The binder covers a largely hydrophobic surface on a cyclase from an unclassified Actinomycetospora, formed by several helices and their adjoining loops and bordered by polar and charged side chains. Nothing here is measured in the laboratory: structures and outcomes alike are computed predictions.

Target sequence: MARLLIEHRVADYERWLQAFDSDLNADGTDGDEFRRKLGVRRYHVMRGADDPNLVLIDMEYDSPQQAEAHLDTMRGIWGQVEGKVIFGPQGRVVETTREREL

Starting design, a 93-residue minibinder: DKKEEKKKAILFFYLFFFAYLAIDHFFSENKDDLSDEDVRDVFDFLREFKKSGGSKDALIRLLDKIERKFKDKDKRVREEVRSILESLAEFLQ

Backbone model:
């Protein structure tokens, strides 16, 4: 399993989250349908405790190749949108080396 | 080529996502200049664009509809949204 970690700031977290959820579709699930087709199995969207407009996203993929392809595409787009609606976008593909429930 | 088709689908989804985010940001900054009907019409344009699969012709029609809707409004905001959408369109080519 591979993970894509994404970080950026936004101008307004709640409005960014609405866009991420995409309420333009009747049931708001079209974005998740697309993410499933990309190979995303599970994801977390998180905000900074000390900076509520700092967004972190953790996406779990079936393979590192899918995660890397997704990241490469996002990097191509980030250069066009930075400084307008998102700020300082960064991403990296990682692997989970330890997981425990305590 | 299935690999190229998948890449285009990924690009289109993110172009749509950022177009939506840019339009939503435009609405939040220009509430006093927008009626409820204007907001509804823009979202309808975006849905039509999404259903089209994001072709260049569909993007041009979307940009034209946005410009006509707001041609007598704040030129700066209209140009910002147009710039975002046009920059993203280069990835469709």
């Amino acid at each position: 399993m591979a993970r894509l970690l994404i970080e950026h700031r936004v101008a307004d977290y709640e409005r960014w989250l609405q866009a991420f959820d995409s309420d333009l579709n009747a049931d708001g699930t079209d974005g998740d349908e697309f993410r499933r087709k990309l190979g995303v199995r599970r994801y977390h969207v998180m905000r900074g405790a000390d900076d509520p407009n700092l967004v972190l996203i953790d996406m779990e993929y079936d393979s590192p190749q899918q995660a890397e392809a997704h990241l490469d595409t996002m990097r191509g787009i980030w250069g066009q949108v930075e400084g307008k609606v998102i700020f300082g976008p960064q991403g990296r593909v990682v692997e989970t080396t330890r997981e425990r429930e305590l | 080529d299935k690999k190229e088709e998948k890449k285009k689908a990924i690009l289109f989804f993110y172009l749509f996502f950022f177009a939506y985010l840019a339009i939503d940001h435009f609405f939040s900054e220009n509430k006093d200049d927008l009626s409820d009907e204007d907001v509804r019409d823009v979202f309808d344009f975006l849905r039509e664009f999404k259903k089209s699969g994001g072709s260049k012709d569909a993007l041009i029609r979307l940009l034209d509809k946005i410009e006509r809707k707001f041609k007598d409004k704040d030129k700066r905001v209209r140009e910002e949204v147009r710039s975002i959408l046009e920059s993203l369109a280069e990835f469709l080519q």

Binder helix 1 lies across the target's Trp16, Ala19, Phe20, Phe34, Leu38, Ile77 and Val85. Helix 2 meets the target loop at Leu24 and Asn25, and helix 4 reaches the target's Gln80. Each variant is made from the running best and compared with it.

## Variant 1: F16Y + L21A

With F16Y + L21A, both in helix 1, the modelled interface deteriorates. The binder's Phe16 originally rests on target Leu24, and its Leu21 on target Trp16, Ala19 and Val85. The variant cannot be placed reliably, so its contacts are unknown. Alanine may leave a hydrophobic gap, though the hydroxyl added at position 16 could also matter.

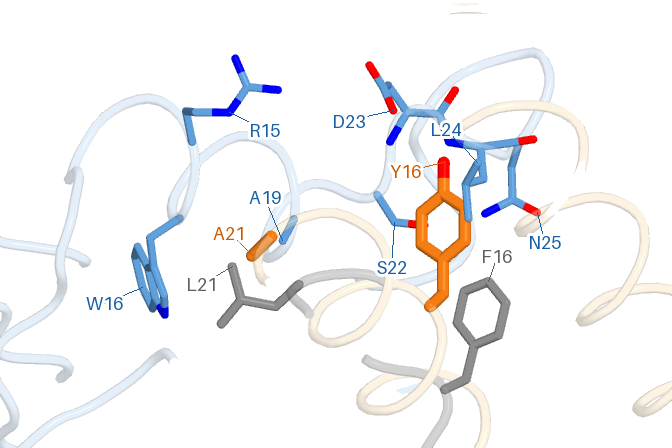
L21A and F16Y, laid onto the earlier design's pose near target Trp16, Ala19 and Leu24, with old side chains gray, new ones orange and target residues blue. These views use one predicted model apiece and draw its polar contacts as dashes; some don't hold up in repeat predictions, and the text doesn't count them.

## Variant 2: D1S + F13Y

D1S + F13Y improves the modelled interface and becomes the running best. Binder position 1, in the terminal loop, has no lasting target contact as either residue. In helix 1, Tyr13 keeps the phenylalanine's contact with target Phe34 but not with Gly31, and binder Ile10 also loses Phe34. These contacts do not explain the gain.

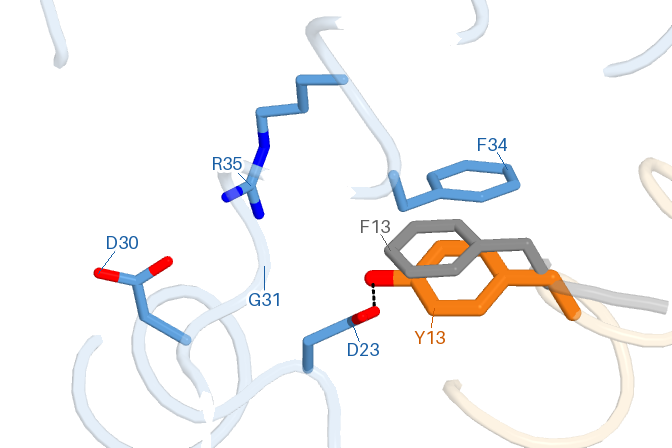
F13Y with target Gly31, Phe34 and Arg35.

## Variant 3: Y13E + F91Y

Y13E + F91Y leaves the modelled interface essentially unchanged and is not kept. Binder Glu13 still lies against target Phe34, suggesting that this contact does not require a ring. In helix 4, Tyr91 hydrogen-bonds to target Gln80, where phenylalanine simply packed, with no net benefit for the pair.

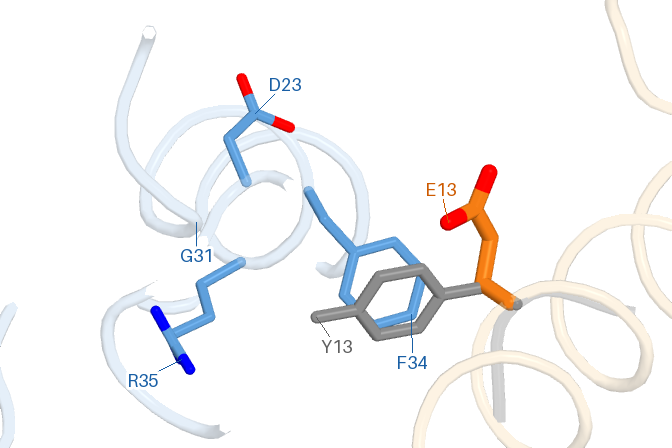
Y13E with target Gly31, Phe34 and Arg35.

## Variant 4: D24E + F49L

The modelled interface deteriorates with D24E + F49L. In the running best, Asp24 of helix 1 forms a salt bridge with target Arg15, while Phe49 of helix 2 makes no persistent target contact. No dependable pose emerges for the variant. The longer glutamate might fit the bridge poorly, or the smaller leucine might disturb the binder's own packing.

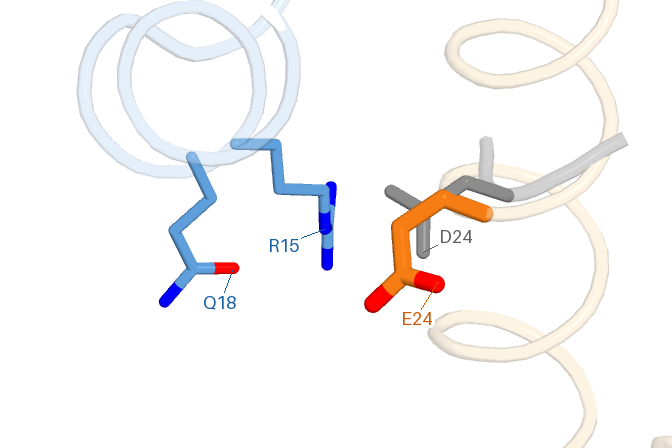
D24E with target Arg15 and Gln18.

## Variant 5: I10R + L21A

I10R + L21A, both in helix 1, makes the modelled interface deteriorate sharply, leaving the binder's placement uncertain. Beforehand, binder Ile10 contacts target Leu38 and Thr73, and binder Leu21 contacts target Trp16 and Val85. Putting a charge at one largely nonpolar site while shrinking the side chain at another plausibly undermines both.

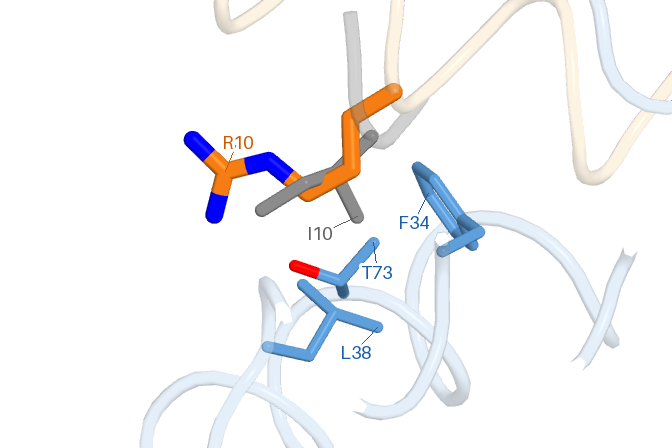
I10R with target Phe34, Leu38 and Thr73.

## Variant 6: Y13R + R47L

With Y13R + R47L the modelled interface holds steady, and the running best stands. Binder Arg13 touches target Phe34 as tyrosine did, so this position appears to accept either charge. In helix 2, Leu47 contacts target Ala26 where arginine met Asn25. Binder Lys50 gains a hydrogen bond to the backbone of target Leu24, while binder Ile10 loses target Thr73.

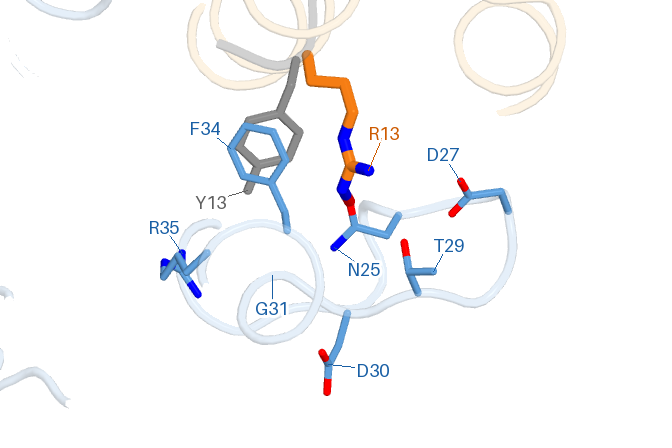
Y13R with target Gly31, Phe34 and Arg35.

## Variant 7: Y13L + K50Q

A large deterioration of the modelled interface follows Y13L + K50Q, and no trustworthy pose is found. In the running best, Lys50 of helix 2 forms a salt bridge with target Asp23, a hydrogen bond to Asn25 and a contact with Leu24. Neutral glutamine cannot supply that bridge, which may account for the loss. Leucine could also fit against target Phe34 less well than binder Tyr13 does.

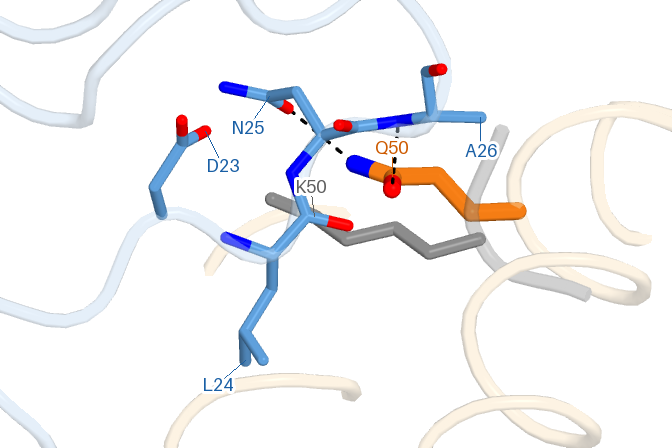
K50Q with target Asp23, Leu24, Asn25 and Ala26.

## Variant 8: Y14F + Y20R

Y14F + Y20R, both in helix 1, has little effect on the modelled interface and is set aside. Binder Phe14 lacks the tyrosine's hydrogen bond to target His70 and its contact with Phe34, but still packs against His70, Met74 and Ile77. Binder Arg20 meets target Leu24 as tyrosine did. The ring at position 14 may matter more than its hydroxyl, although new contacts by binder Phe16, Phe17 and Phe18 could mask a cost.

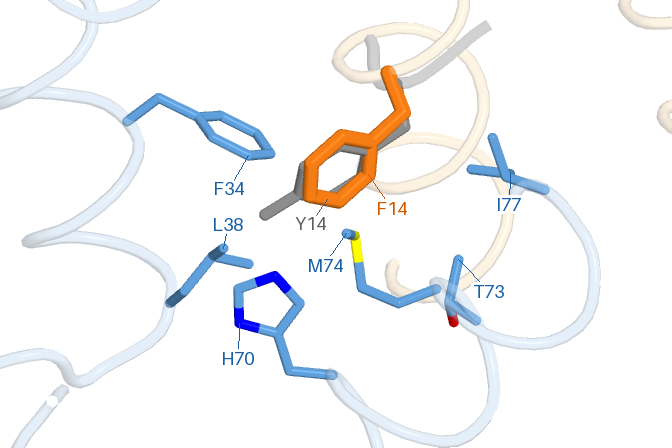
Y14F with target Phe34, His70, Met74 and Ile77.

## Variant 9: F18Y + Y20K

The modelled interface improves with F18Y + Y20K, and both helix 1 mutations are carried forward. Binder Tyr18 retains target Ile77, Val81 and Ile86 and adds Val85. Binder position 20 shifts from target Leu24 to Gln18 and Ala19, a partly polar edge that plausibly suits lysine. Either change could contribute, and the gain comes despite binder Asp24 losing its salt bridge with target Arg15.

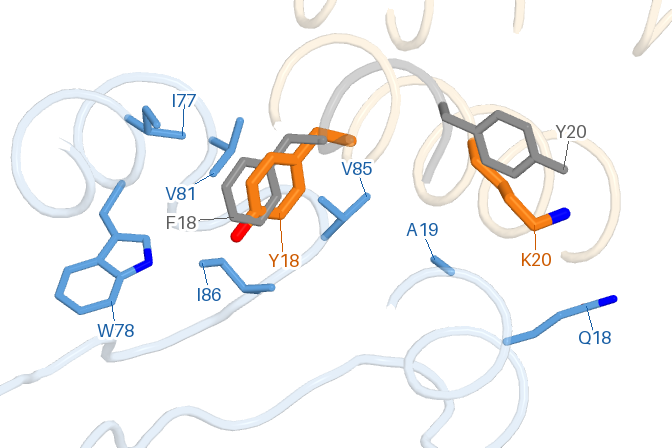
F18Y and Y20K with target Gln18, Ala19, Ile77, Val81, Val85 and Ile86.

## Variant 10: K6F + F16L

With K6F + F16L, both in helix 1, the modelled interface deteriorates markedly. Binder Lys6 only grazes target Lys37, whereas Phe6 reaches Leu38, Gln66 and Ala69. Binder Leu16 packs against target Leu24, which the phenylalanine only brushes in this running best. However, binder Ile10 loses target Phe34 and binder Tyr13 loses target Gly31, so the added contacts may come at the expense of how the helix sits.

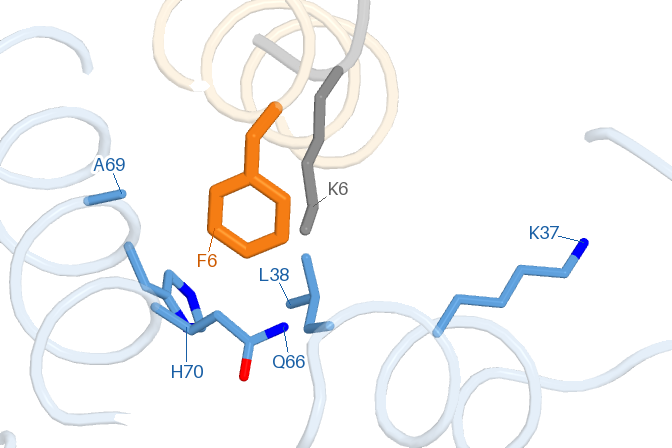
K6F with target Lys37, Leu38, Gln66 and Ala69.

## Variant 11: Y14R + L21I

Y14R + L21I in helix 1 causes a steep deterioration of the modelled interface, with no reliable placement. Before mutation, binder Tyr14 lies among target Phe34, Met74 and Ile77 and hydrogen-bonds to His70, while binder Leu21 meets target Trp16, Ala19 and Val85. Arginine in that hydrophobic pocket is the likelier cause, since isoleucine preserves the size and nonpolar character of leucine.

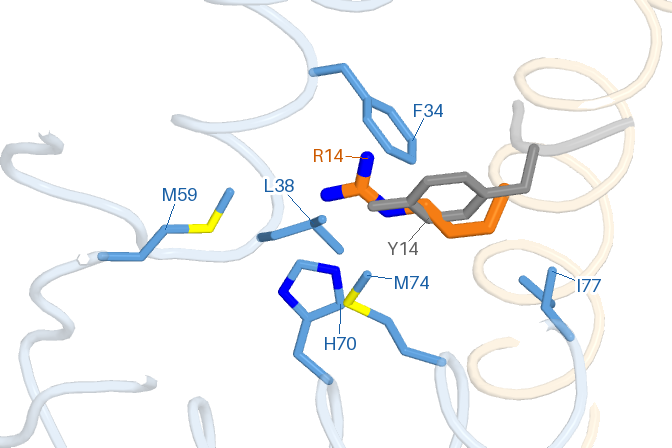
Y14R with target Phe34, His70, Met74 and Ile77.

## Variant 12: L21I + E90G

L21I + E90G improves the modelled interface, giving a new running best. Binder Ile21 keeps target Trp16, Ala19 and Val85, which strengthens the suspicion against Y14R in the previous variant. In helix 4, Gly90 just brushes target Gln80, where glutamate had no stable contact. Binder Tyr13, Lys20 and His25 gain target Leu24, Ser22 and Arg15, respectively, suggesting a small adjustment that cannot be assigned to either mutation.

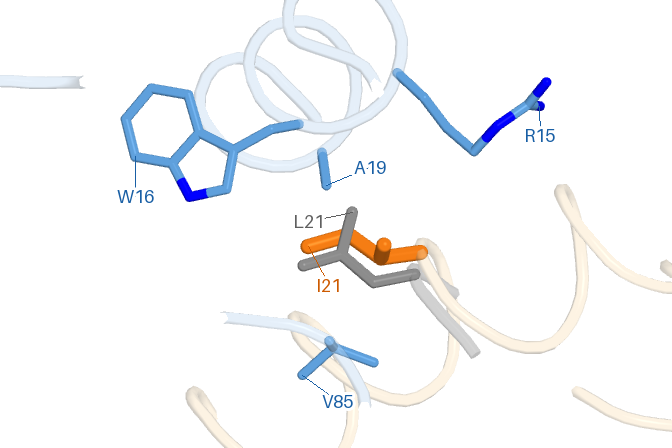
L21I with target Trp16, Ala19 and Val85.

## Variant 13: K2F + H25G + F91I

Under K2F + H25G + F91I the modelled interface improves, and all three mutations are retained. In helix 1, position 2 has no regular target contact before or after, and Gly25 gives up most of the histidine's contact with target Arg15. In helix 4, Ile91 keeps target Ile77, Gln80 and Val81 but loses a backbone hydrogen bond to Gln80. Binder Ile10 and Leu11 also lose target Thr73. The contacts offer no clear reason for the gain.

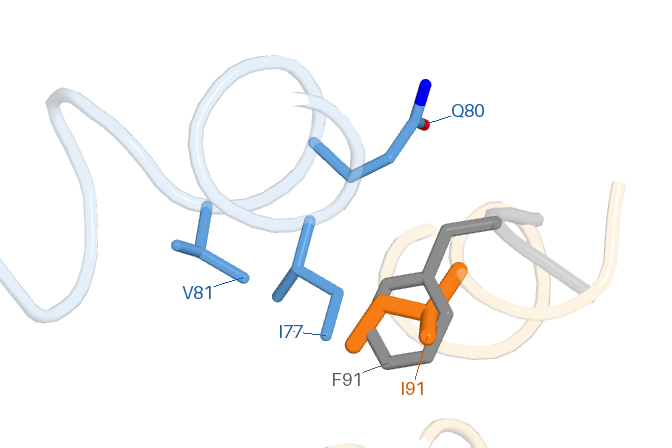
F91I with target Ile77, Gln80 and Val81.

## Variant 14: I10L + F16I

The modelled interface deteriorates with I10L + F16I, both in helix 1. Binder Leu10 adds target His70 and Thr73 to the isoleucine's Phe34 and Leu38, and binder Ile16 still touches target Leu24. Yet binder Tyr13 loses target Gly31 and binder Lys20 loses target Leu24, hinting that the altered side-chain shapes nudge the helix.

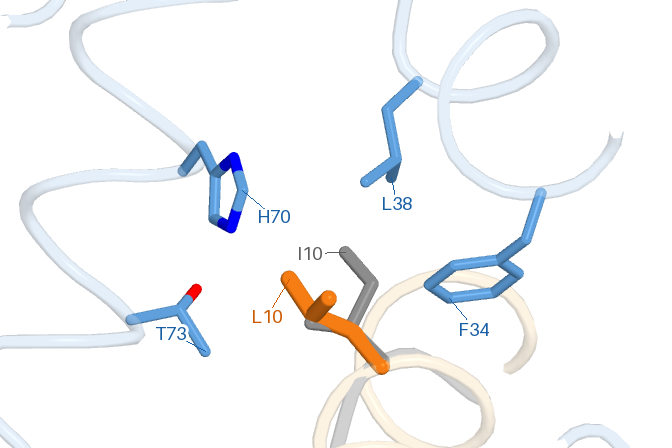
I10L with target Phe34, Leu38, His70 and Thr73.

## Variant 15: I10L + F16L + K20Y

I10L + F16L + K20Y, all in helix 1, makes the modelled interface deteriorate severely. Binder Leu10 again adds target His70 and Thr73, but Leu16 scarcely reaches target Leu24. Binder Tyr20 keeps target Ala19 and loses the lysine's contacts with Ser22 and Leu24. Binder Asp24 regains its salt bridge with target Arg15, but a looser hold on the loop around target Leu24 may outweigh this.

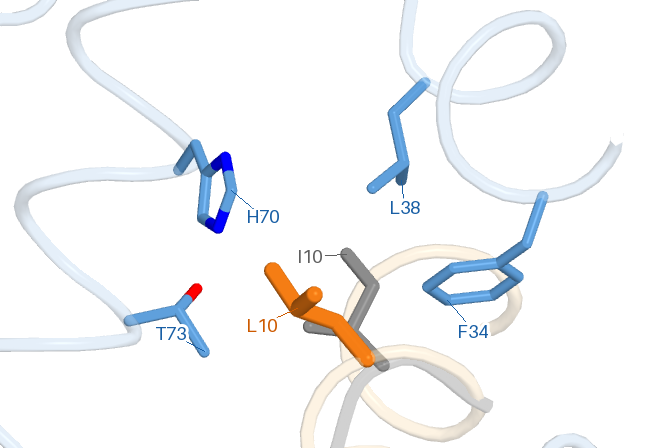
I10L with target Phe34, Leu38, His70 and Thr73.

## Variant 16: F16N + S28D

With F16N + S28D in helix 1, the modelled interface deteriorates greatly. Binder Asp28 turns the serine's hydrogen bond with target Arg15 into a salt bridge. Binder Asn16 still contacts target Leu24, though a small polar amide is probably a poor partner for leucine. Binder Lys20 loses target Leu24 and binder Arg47 loses target Ala26, and new loop contacts from binder Phe12 and Lys50 apparently do not compensate.

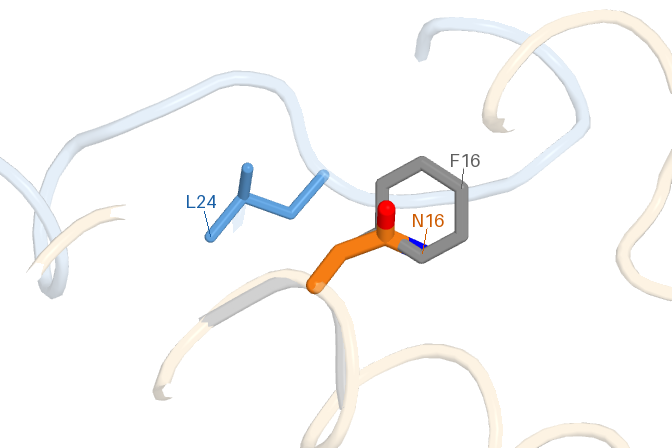
F16N with target Leu24.

## The resulting design

The best design overall is variant 13, carrying D1S + K2F + F13Y + F18Y + Y20K + L21I + H25G + E90G + F91I. Its interface is predicted with confidence and is far better in the model than the starting one.

Final sequence: SFKEEKKKAILFYYLFFYAKIAIDGFFSENKDDLSDEDVRDVFDFLREFKKSGGSKDALIRLLDKIERKFKDKDKRVREEVRSILESLAGILQ

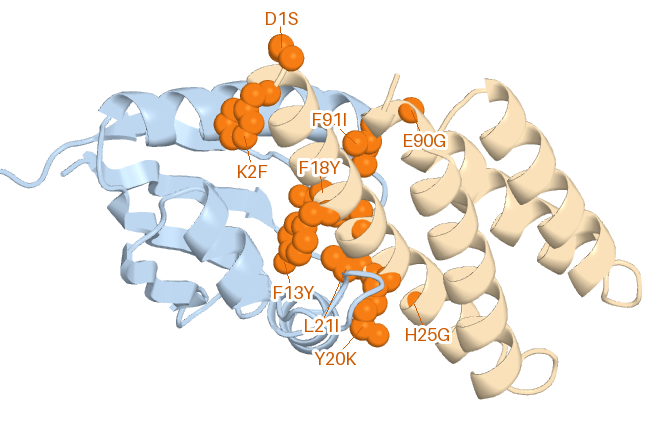
The whole final complex, with the target pale blue, the binder pale orange and side chains that differ from the start as orange spheres.

## What the predictions favor

The predictions favor a hydrophobic face on binder helix 1, although the mutations always come in groups and single-residue preferences remain inferences. That face places Ile10 against target Phe34 and Leu38, an aromatic ring at 14 against target His70 and Ile77, and Tyr18 against target Ile77, Val81, Val85 and Ile86. Position 21 suits isoleucine or leucine against target Trp16, Ala19 and Val85. Binder Phe17, never varied, covers target Trp16, Ala19, Phe20 and Leu24. Binder Phe16 is best retained, since every variant replacing it fares worse.

At the edges, binder position 13 tolerates tyrosine, glutamate or arginine. The favored arrangement has Lys20 beside target Ala19, Ser22 and Leu24, keeps binder Lys50, and sets Ile91 of helix 4 against target Ile77, Gln80 and Val81.

The predictions argue against arginine at binder positions 10 or 14, alanine at 21, and probably leucine at 10. Extra contacts at the margins, including salt bridges with target Arg15, do not by themselves signal a better design.